Interface mutations in a minibinder against a Chloroflexota DinB-like protein

The binder covers a surface of a DinB-like domain-containing protein from Chloroflexota where a histidine-rich helix runs beside short strands. Isoleucine, methionine and alanine give the patch some nonpolar character, and the surrounding loops and helices add a charged rim. All structures and binding outcomes described here are computed, and none has been measured.

Target sequence: MTSRKQAILDRLAESRTYLDQVLDQVGDRWEQQVYSDGLGWTVRQLVAHLADAERGHYLQVTNIAEGKDLIPEDFDVERYNKRVTEKTADVTPTQAREQLATYRQQLNDWLAQLDEAKLDQKGRHASLQIMTVEQILGILSAHEHTHAADIAKALNITL

Starting design, a 92-residue minibinder: GLSSFERFVRRLLAGFGSYFPGLLEDVARDAESRELFREVARGRPFEDFTREQRRAVIDAAIAFLRYLRELVRDDSTRDFLDRQIRILERLR

Here is the predicted structure of the unmutated complex.
């Protein structure tokens, strides 16, 4: 394991630990809204979004490492998130957290075997920015952390 | 040109704004600036904005990226964000 790959794994573990600590304090408030605009996600819907985002980032970085681009130039992230929210209407909090854990293990296993040079491969992130594999994984951990912080704020959770 | 500028700002805000919605509330200086930022993210054309409103959107985007830069832990992603900030500063 190289120091670059270990640093990525550490940041991913840190954001996940923070998310799990917040979610452990949700109690029964899974249907409380986190955001009042956009798709109006509840805590449950937001966690389902995080699970899908984990799967999506895995697909993005694995394709980029192979010299392929998954995300088209006209990708509409808002429309995509709306469809995910509709498709995950029945996902329970337990199922969403299990999906998060499963997809994180998949990403960690892949990263452990990745040739370090592939961290510098560039491709399109779902935000339409051209980024390296390393940068996309940095955005993944920041994305997870900020959503976790938003849940904590909406529910008045202090860790 | 202006079309290239508009596409860059819109893509940046729609992409990253959708990823980090809570940050907007933390960094926008007032409710009007927050709403302008959201209107750009939802695709409102820049020709509907005054010059002052366009600058307010760019200032909010810069503040947003600076805050995100402080959250990310790796130099590579920080360098990427610094480049986007520099582009916005030139367009301001």
């Amino acid at each position: 394991m190289t120091s670059r790959k270990q640093a990525i794994l550490d940041r991913l573990a840190e954001s996940r630990t923070y998310l799990d600590q917040v979610l452990d304090q949700v109690g029964d408030r899974w249907e409380q809204q986190v955001y009042s605009d956009g798709l109006g996600w509840t805590v449950r819907q937001l966690v389902a979004h995080l699970a899908d985002a984990e799967r999506g980032h895995y697909l993005q970085v694995t394709n980029i490492a192979e010299g392929k681009d998954l995300i088209p130039e006209d990708f509409d992230v808002e429309r995509y998130n709306k469809r995910v929210t509709e498709k995950t209407a029945d996902v329970t909090p337990t199922q969403a957290r299990e999906q998060l854990a499963t997809y994180r293990q998949q990403l960690n296993d892949w990263l452990a075997q990745l040739d370090e040079a592939k961290l510098d491969q560039k491709g399109r992130h779902a935000s339409l920015q051209i980024m390296t594999v390393e940068q996309i994984l940095g955005i993944l951990s920041a994305h997870e952390h900020t959503h976790a912080a938003d849940i904590a704020k909406a529910l008045n959770i202090t860790l | 040109g202006l079309s290239s500028f508009e596409r860059f700002v819109r893509r940046l805000l729609a992409g990253f704004g959708s990823y980090f919605p809570g940050l907007l509330e933390d960094v926008a200086r007032d409710a009007e600036s927050r709403e302008l930022f959201r209107e750009v993210a939802r695709g409102r054309p820049f020709e509907d904005f005054t010059r002052e409103q366009r600058r307010a959107v760019i200032d909010a985007a810069i503040a947003f990226l600076r805050y995100l830069r402080e959250l990310v832990r790796d130099d590579s992603t920080r360098d990427f964000l610094d480049r986007q900030i520099r582009i916005l500063e030139r367009l301001r």

In the starting design, binder F16, Y19 and F20 lie across the target's strands and histidine-rich helix, with S76, T77 and F80 of binder helix 5 alongside. Each mutant is made from, and compared with, the best design so far.

The mutation R73Y, in the loop before binder helix 5, is expected to reduce affinity. Arginine lies against target R11 and forms a salt bridge with target E14. Tyrosine still reaches R11 but has no charge to pair with E14, which probably explains the loss. Binder D74 also parts from target R11.

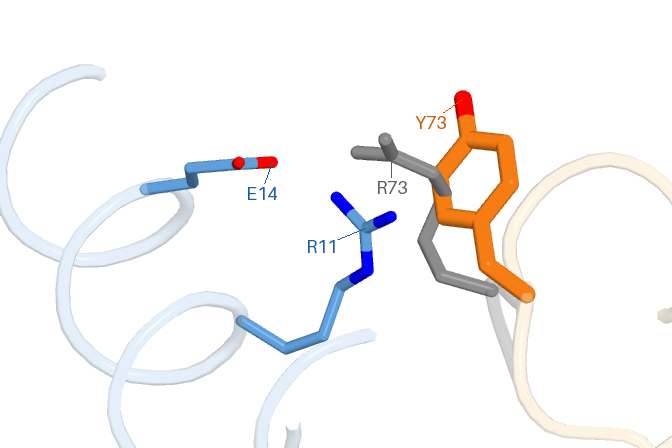
R73Y beside target R11 and E14, with the old side chain in gray, the new one in orange and target residues in blue. These views use one predicted model apiece and draw its polar contacts as dashes; the description keeps to bonds found in a majority of the models.

F16Q, in helix 1, gives a much poorer predicted binder. The phenylalanine ring rests on target S127 and Q129, whereas the glutamine mutant cannot be placed reliably on the target. Although these partners are polar, a flat nonpolar ring may cover them better than a flexible amide that is costly to remove from water.

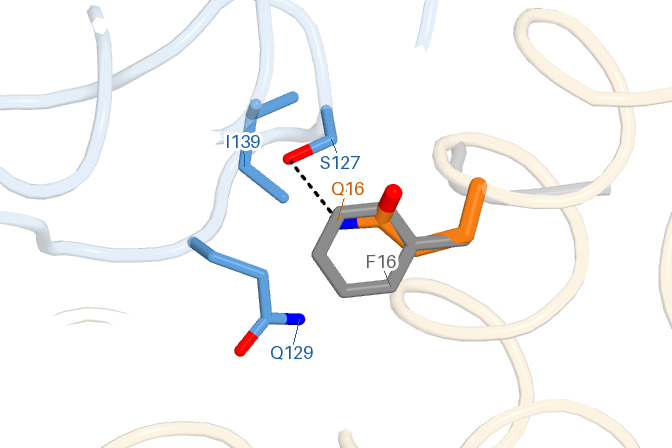
F16Q with target S127, Q129 and I139.

R38K, in helix 3, leaves predicted affinity about the same. Lysine gives up arginine's close packing with target D37 but preserves the salt bridge, suggesting that either positive side chain serves here. The starting design remains the best design so far.

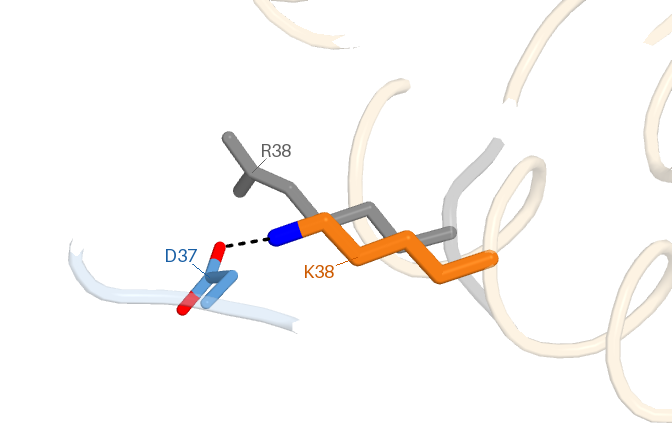
R38K next to target D37.

The double mutant F16L and F20W is predicted to bind far worse. F16 had covered target S127 and Q129, and F20, in the loop after helix 1, had sat against target A142, H143 and T146. No dependable bound structure emerges for the mutant. Leucine may fill too little space or tryptophan demand too much, but their effects cannot be separated.

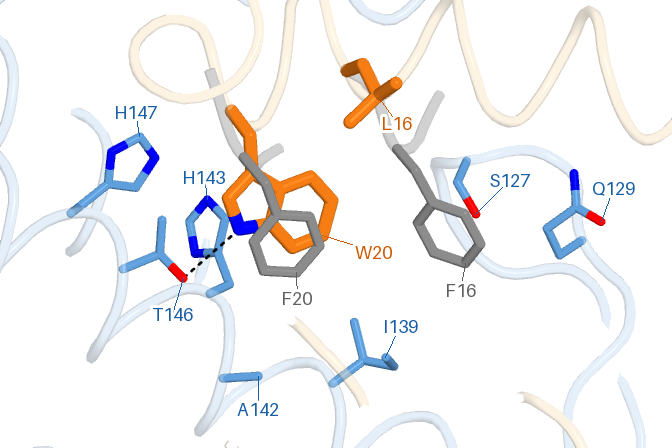
F16L and F20W among target S127, Q129, I139, A142, H143, T146 and H147.

Y19E in helix 1, together with R83N in helix 5, is favored by the calculation. Tyrosine had contacted target H57, V77, H125, A126 and H143. Glutamate keeps the V77 contact while its backbone hydrogen-bonds to target H143 and H147, and binder F20 now reaches target I139. R83 had only grazed target Q135, and N83 has no lasting partner. Removing the bulky ring may let this segment settle more closely, although neither mutation is tested alone. Both are carried forward.

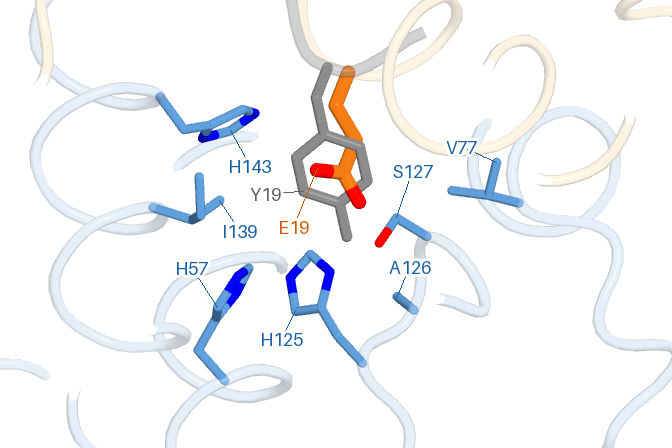
Y19E with nearby target residues, including H57, V77, H125 and H143.

Combining F16W, P21S, E25D and T77E is expected to reduce affinity greatly. Previously, F16 met target S127, Q129 and I139, and T77 also touched I139. In helix 2, P21 lay against target Y35 and H147, while E25 skirted target S36 and D37. The mutant's placement is too uncertain to assign contacts. An oversized ring, a lost proline and a charge beside nonpolar I139 are all possible causes.

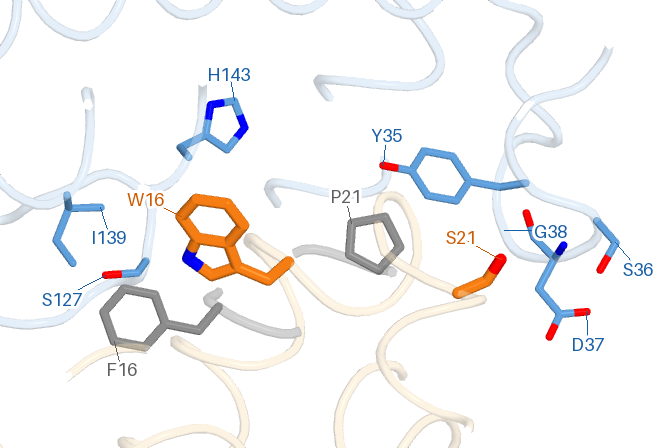
F16W and P21S laid onto the earlier design's pose, near target Y35, S36, D37, S127, I139 and H143.

With F16I alone, the design is predicted to bind worse. Isoleucine holds none of the ring's contacts with target S127, Q129 and I139. Binder F20 also loses target I139, P21 loses target H147, and the E19 backbone loses its bond to target H143. New contacts from binder F8 and S18 do not compensate. Hydrophobicity alone seems insufficient at position 16, where phenylalanine's reach and shape probably matter.

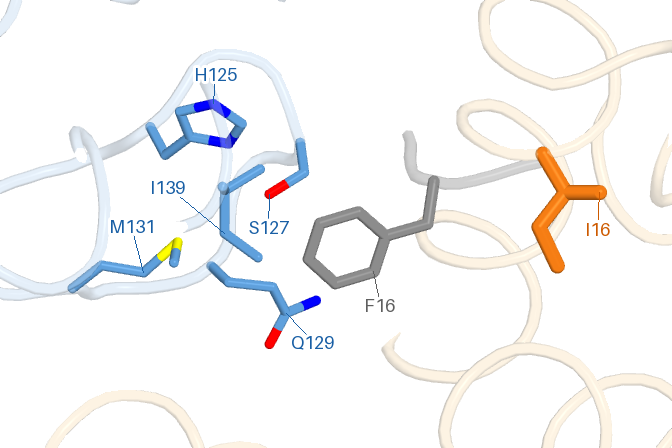
F16I with target H125, S127, Q129, M131 and I139.

The calculation disfavors L23Y, in helix 2. Neither leucine nor tyrosine is in sustained contact with the target. Elsewhere, binder E19 and E25 gain hydrogen bonds to target H49 and S36, respectively, while F20 leaves target I139. The larger side chain may act indirectly through the binder's own packing, but the contacts give no clear explanation.

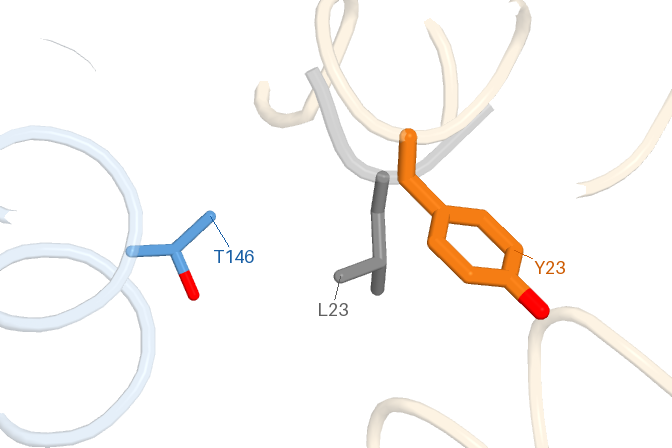
L23Y and target T146.

S76P with Q84N, both in helix 5, yields a poorer predicted binder. Serine hydrogen-bonds to target Q135 through both backbone and side chain. Proline retains a backbone bond and touches target E134, but has no hydroxyl to offer. Position 84 stays at the margin of target Q129, and binder E19 trades its backbone bond to target H143 for a hydrogen bond to H49. The missing hydroxyl is a plausible cause, though it is not isolated.

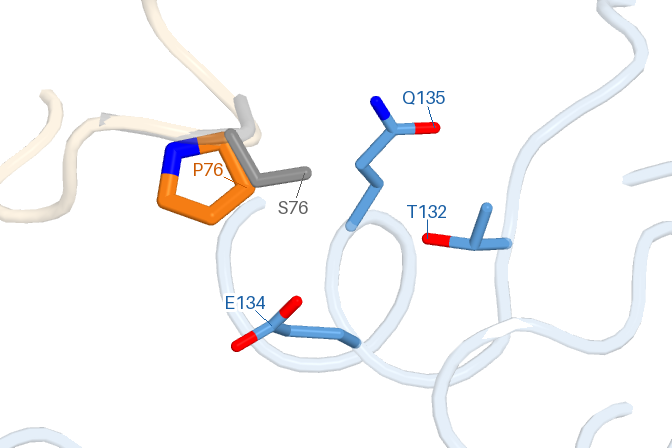
S76P beside target T132, E134 and Q135.

E19M is expected to enhance affinity. Glutamate had touched target V77, whereas methionine lies against target H125 and H143, keeping the backbone bond to H147 but not the one to H143. Binder L71 also comes into contact with target T146. A flexible, uncharged side chain with a polarizable sulfur plausibly suits the histidine rings and is easier to bury than a carboxylate. This mutant becomes the best design so far.

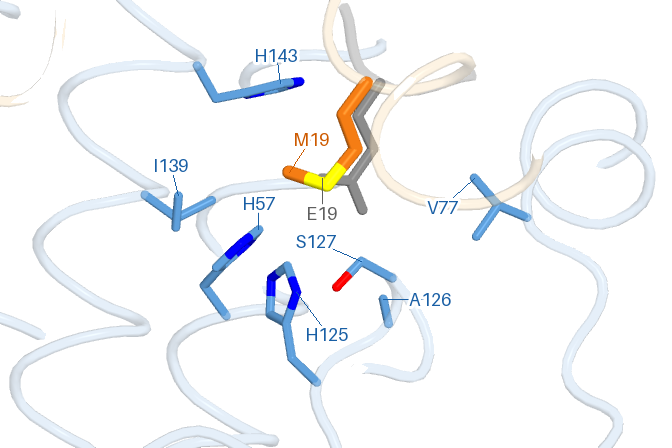
E19M with surrounding target residues, including H57, V77, H125 and H143.

The pairing of M19L and T77R is strongly disfavored by the calculation. M19 had fitted against target H125 and H143, and T77 against target I139, but the mutant finds no well-defined binding arrangement. Branched leucine may fit poorly between the histidines, or a long, charged arginine may crowd I139. Either or both could be responsible.

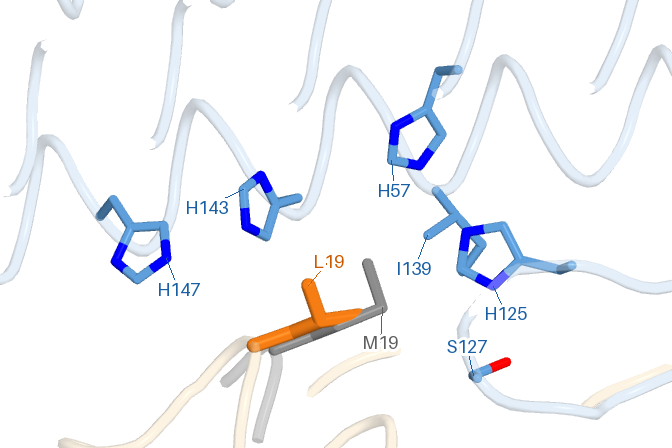
M19L among target H57, H125, S127, I139, H143 and H147.

Predicted binding is essentially unchanged by T77V. Valine, similar to threonine in shape but nonpolar, keeps target I139 and adds Q135 and G138, and binder D74 forms a salt bridge with target R11. These gains may be offset as the M19 backbone releases target H147, L71 leaves target T146 and R73 leaves target R11. Threonine is retained.

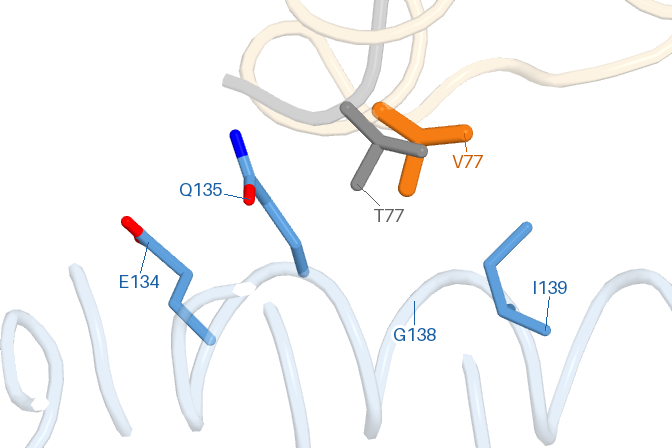
T77V with target E134, Q135, G138 and I139.

The P21Q mutant is predicted to bind worse. Proline, at the start of helix 2, touches both target Y35 and H147, while glutamine keeps only Y35. The compact, rigid proline ring probably fits against these aromatic side chains and may also steady the turn into the helix.

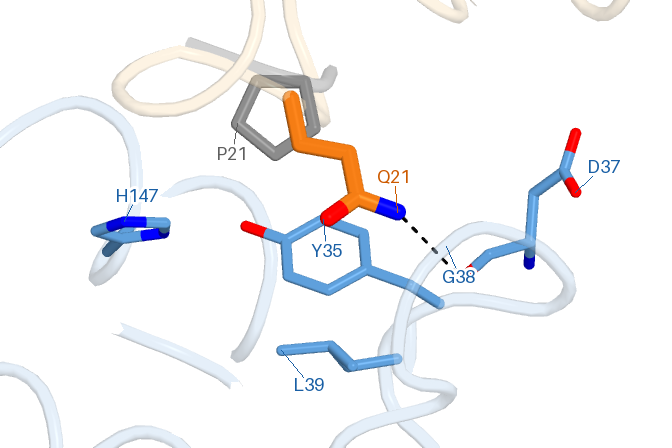
P21Q near target Y35, D37, G38, L39 and H147.

Together, G15I, F16H, D26E and V72I make a far poorer predicted binder. Histidine sustains none of the contacts that F16 made with target S127, Q129, M131 and I139. The other changes look milder: I15 presses on target S127, which glycine only brushed, E26 preserves the salt bridge to target K153, and loop residue 72 remains peripheral. New hydrogen bonds from binder G22, R73 and Q84 do not make up the difference. Losing F16 is the likeliest cause, given the earlier single mutants, though the others may contribute.

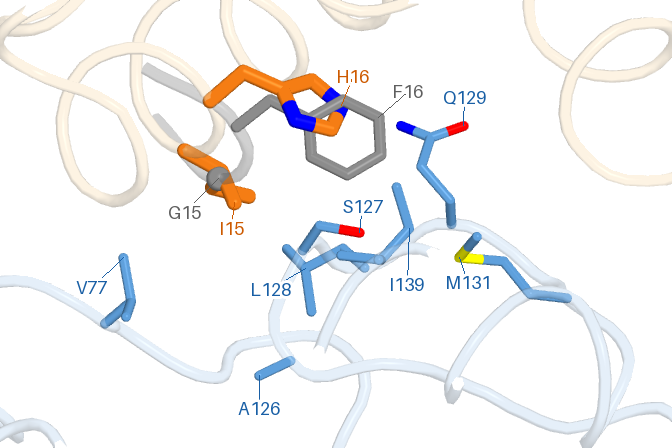
G15I and F16H with target residues including S127, Q129, M131 and I139.

A mutant carrying A14K, S18N, E25R and D79E is a better predicted binder. E25 had hovered near target S36 and the like-charged D37, whereas R25 forms a salt bridge with D37. In helix 1, K14 comes just within reach of target V77, and N18 touches V77 as serine did. Position 79, in helix 5, still has no stable target partner. The charge reversal is the most evident explanation, but no mutant isolates it. All four mutations are kept.

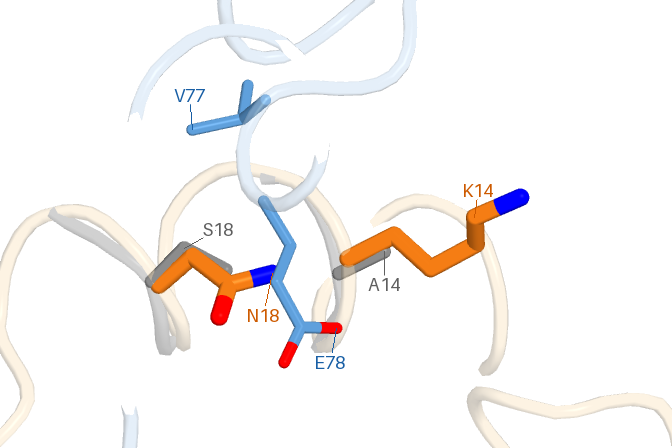
A14K and S18N beside target V77 and E78.

This mutant is the best design overall, differing from the start by A14K, S18N, Y19M, E25R, D79E and R83N. It is predicted to bind far better than the starting design, and its interface is modelled with confidence.

Final design: GLSSFERFVRRLLKGFGNMFPGLLRDVARDAESRELFREVARGRPFEDFTREQRRAVIDAAIAFLRYLRELVRDDSTREFLDNQIRILERLR

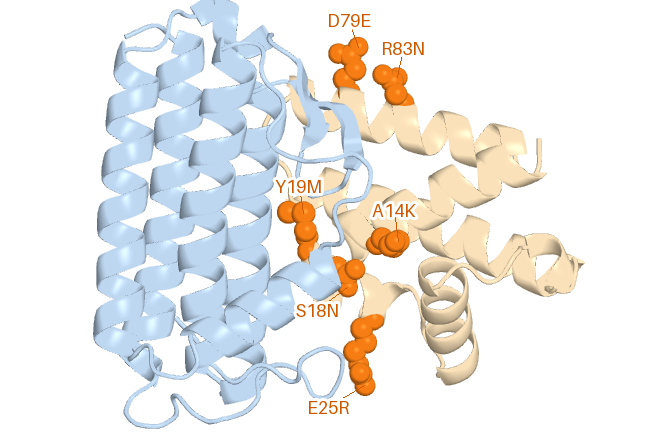
The whole final complex, with the target in pale blue, the binder in pale orange and side chains that differ from the start as orange spheres.

The predictions favor a largely nonpolar center made of binder positions 16, 19, 20 and 21. Phenylalanine at 16 spans target S127, Q129, M131 and I139, and every mutant replacing it is disfavored. Flexible methionine is preferred at 19, against target H125 and H143, and proline at 21, against target Y35 and H147. F20 covers target I139, A142, H143 and T146, though it is never varied alone. Helix 5 completes the interface with a hydrogen-bonding serine at 76 for target Q135, a small threonine or valine at 77 for target I139, and the untested F80 over target Q129, M131 and Q135.

At the rim, the predictions favor positive side chains facing the target's acids: arginine at 73 for E14 and, less certainly, at 25 for D37, with arginine and lysine about equivalent at 38. They argue against tyrosine at 23 or 73, glutamine at 21 and, on the evidence of combined mutations only, tryptophan at 20, proline at 76 or a charge at 77. Most consistently, they argue against giving up the phenylalanine at 16.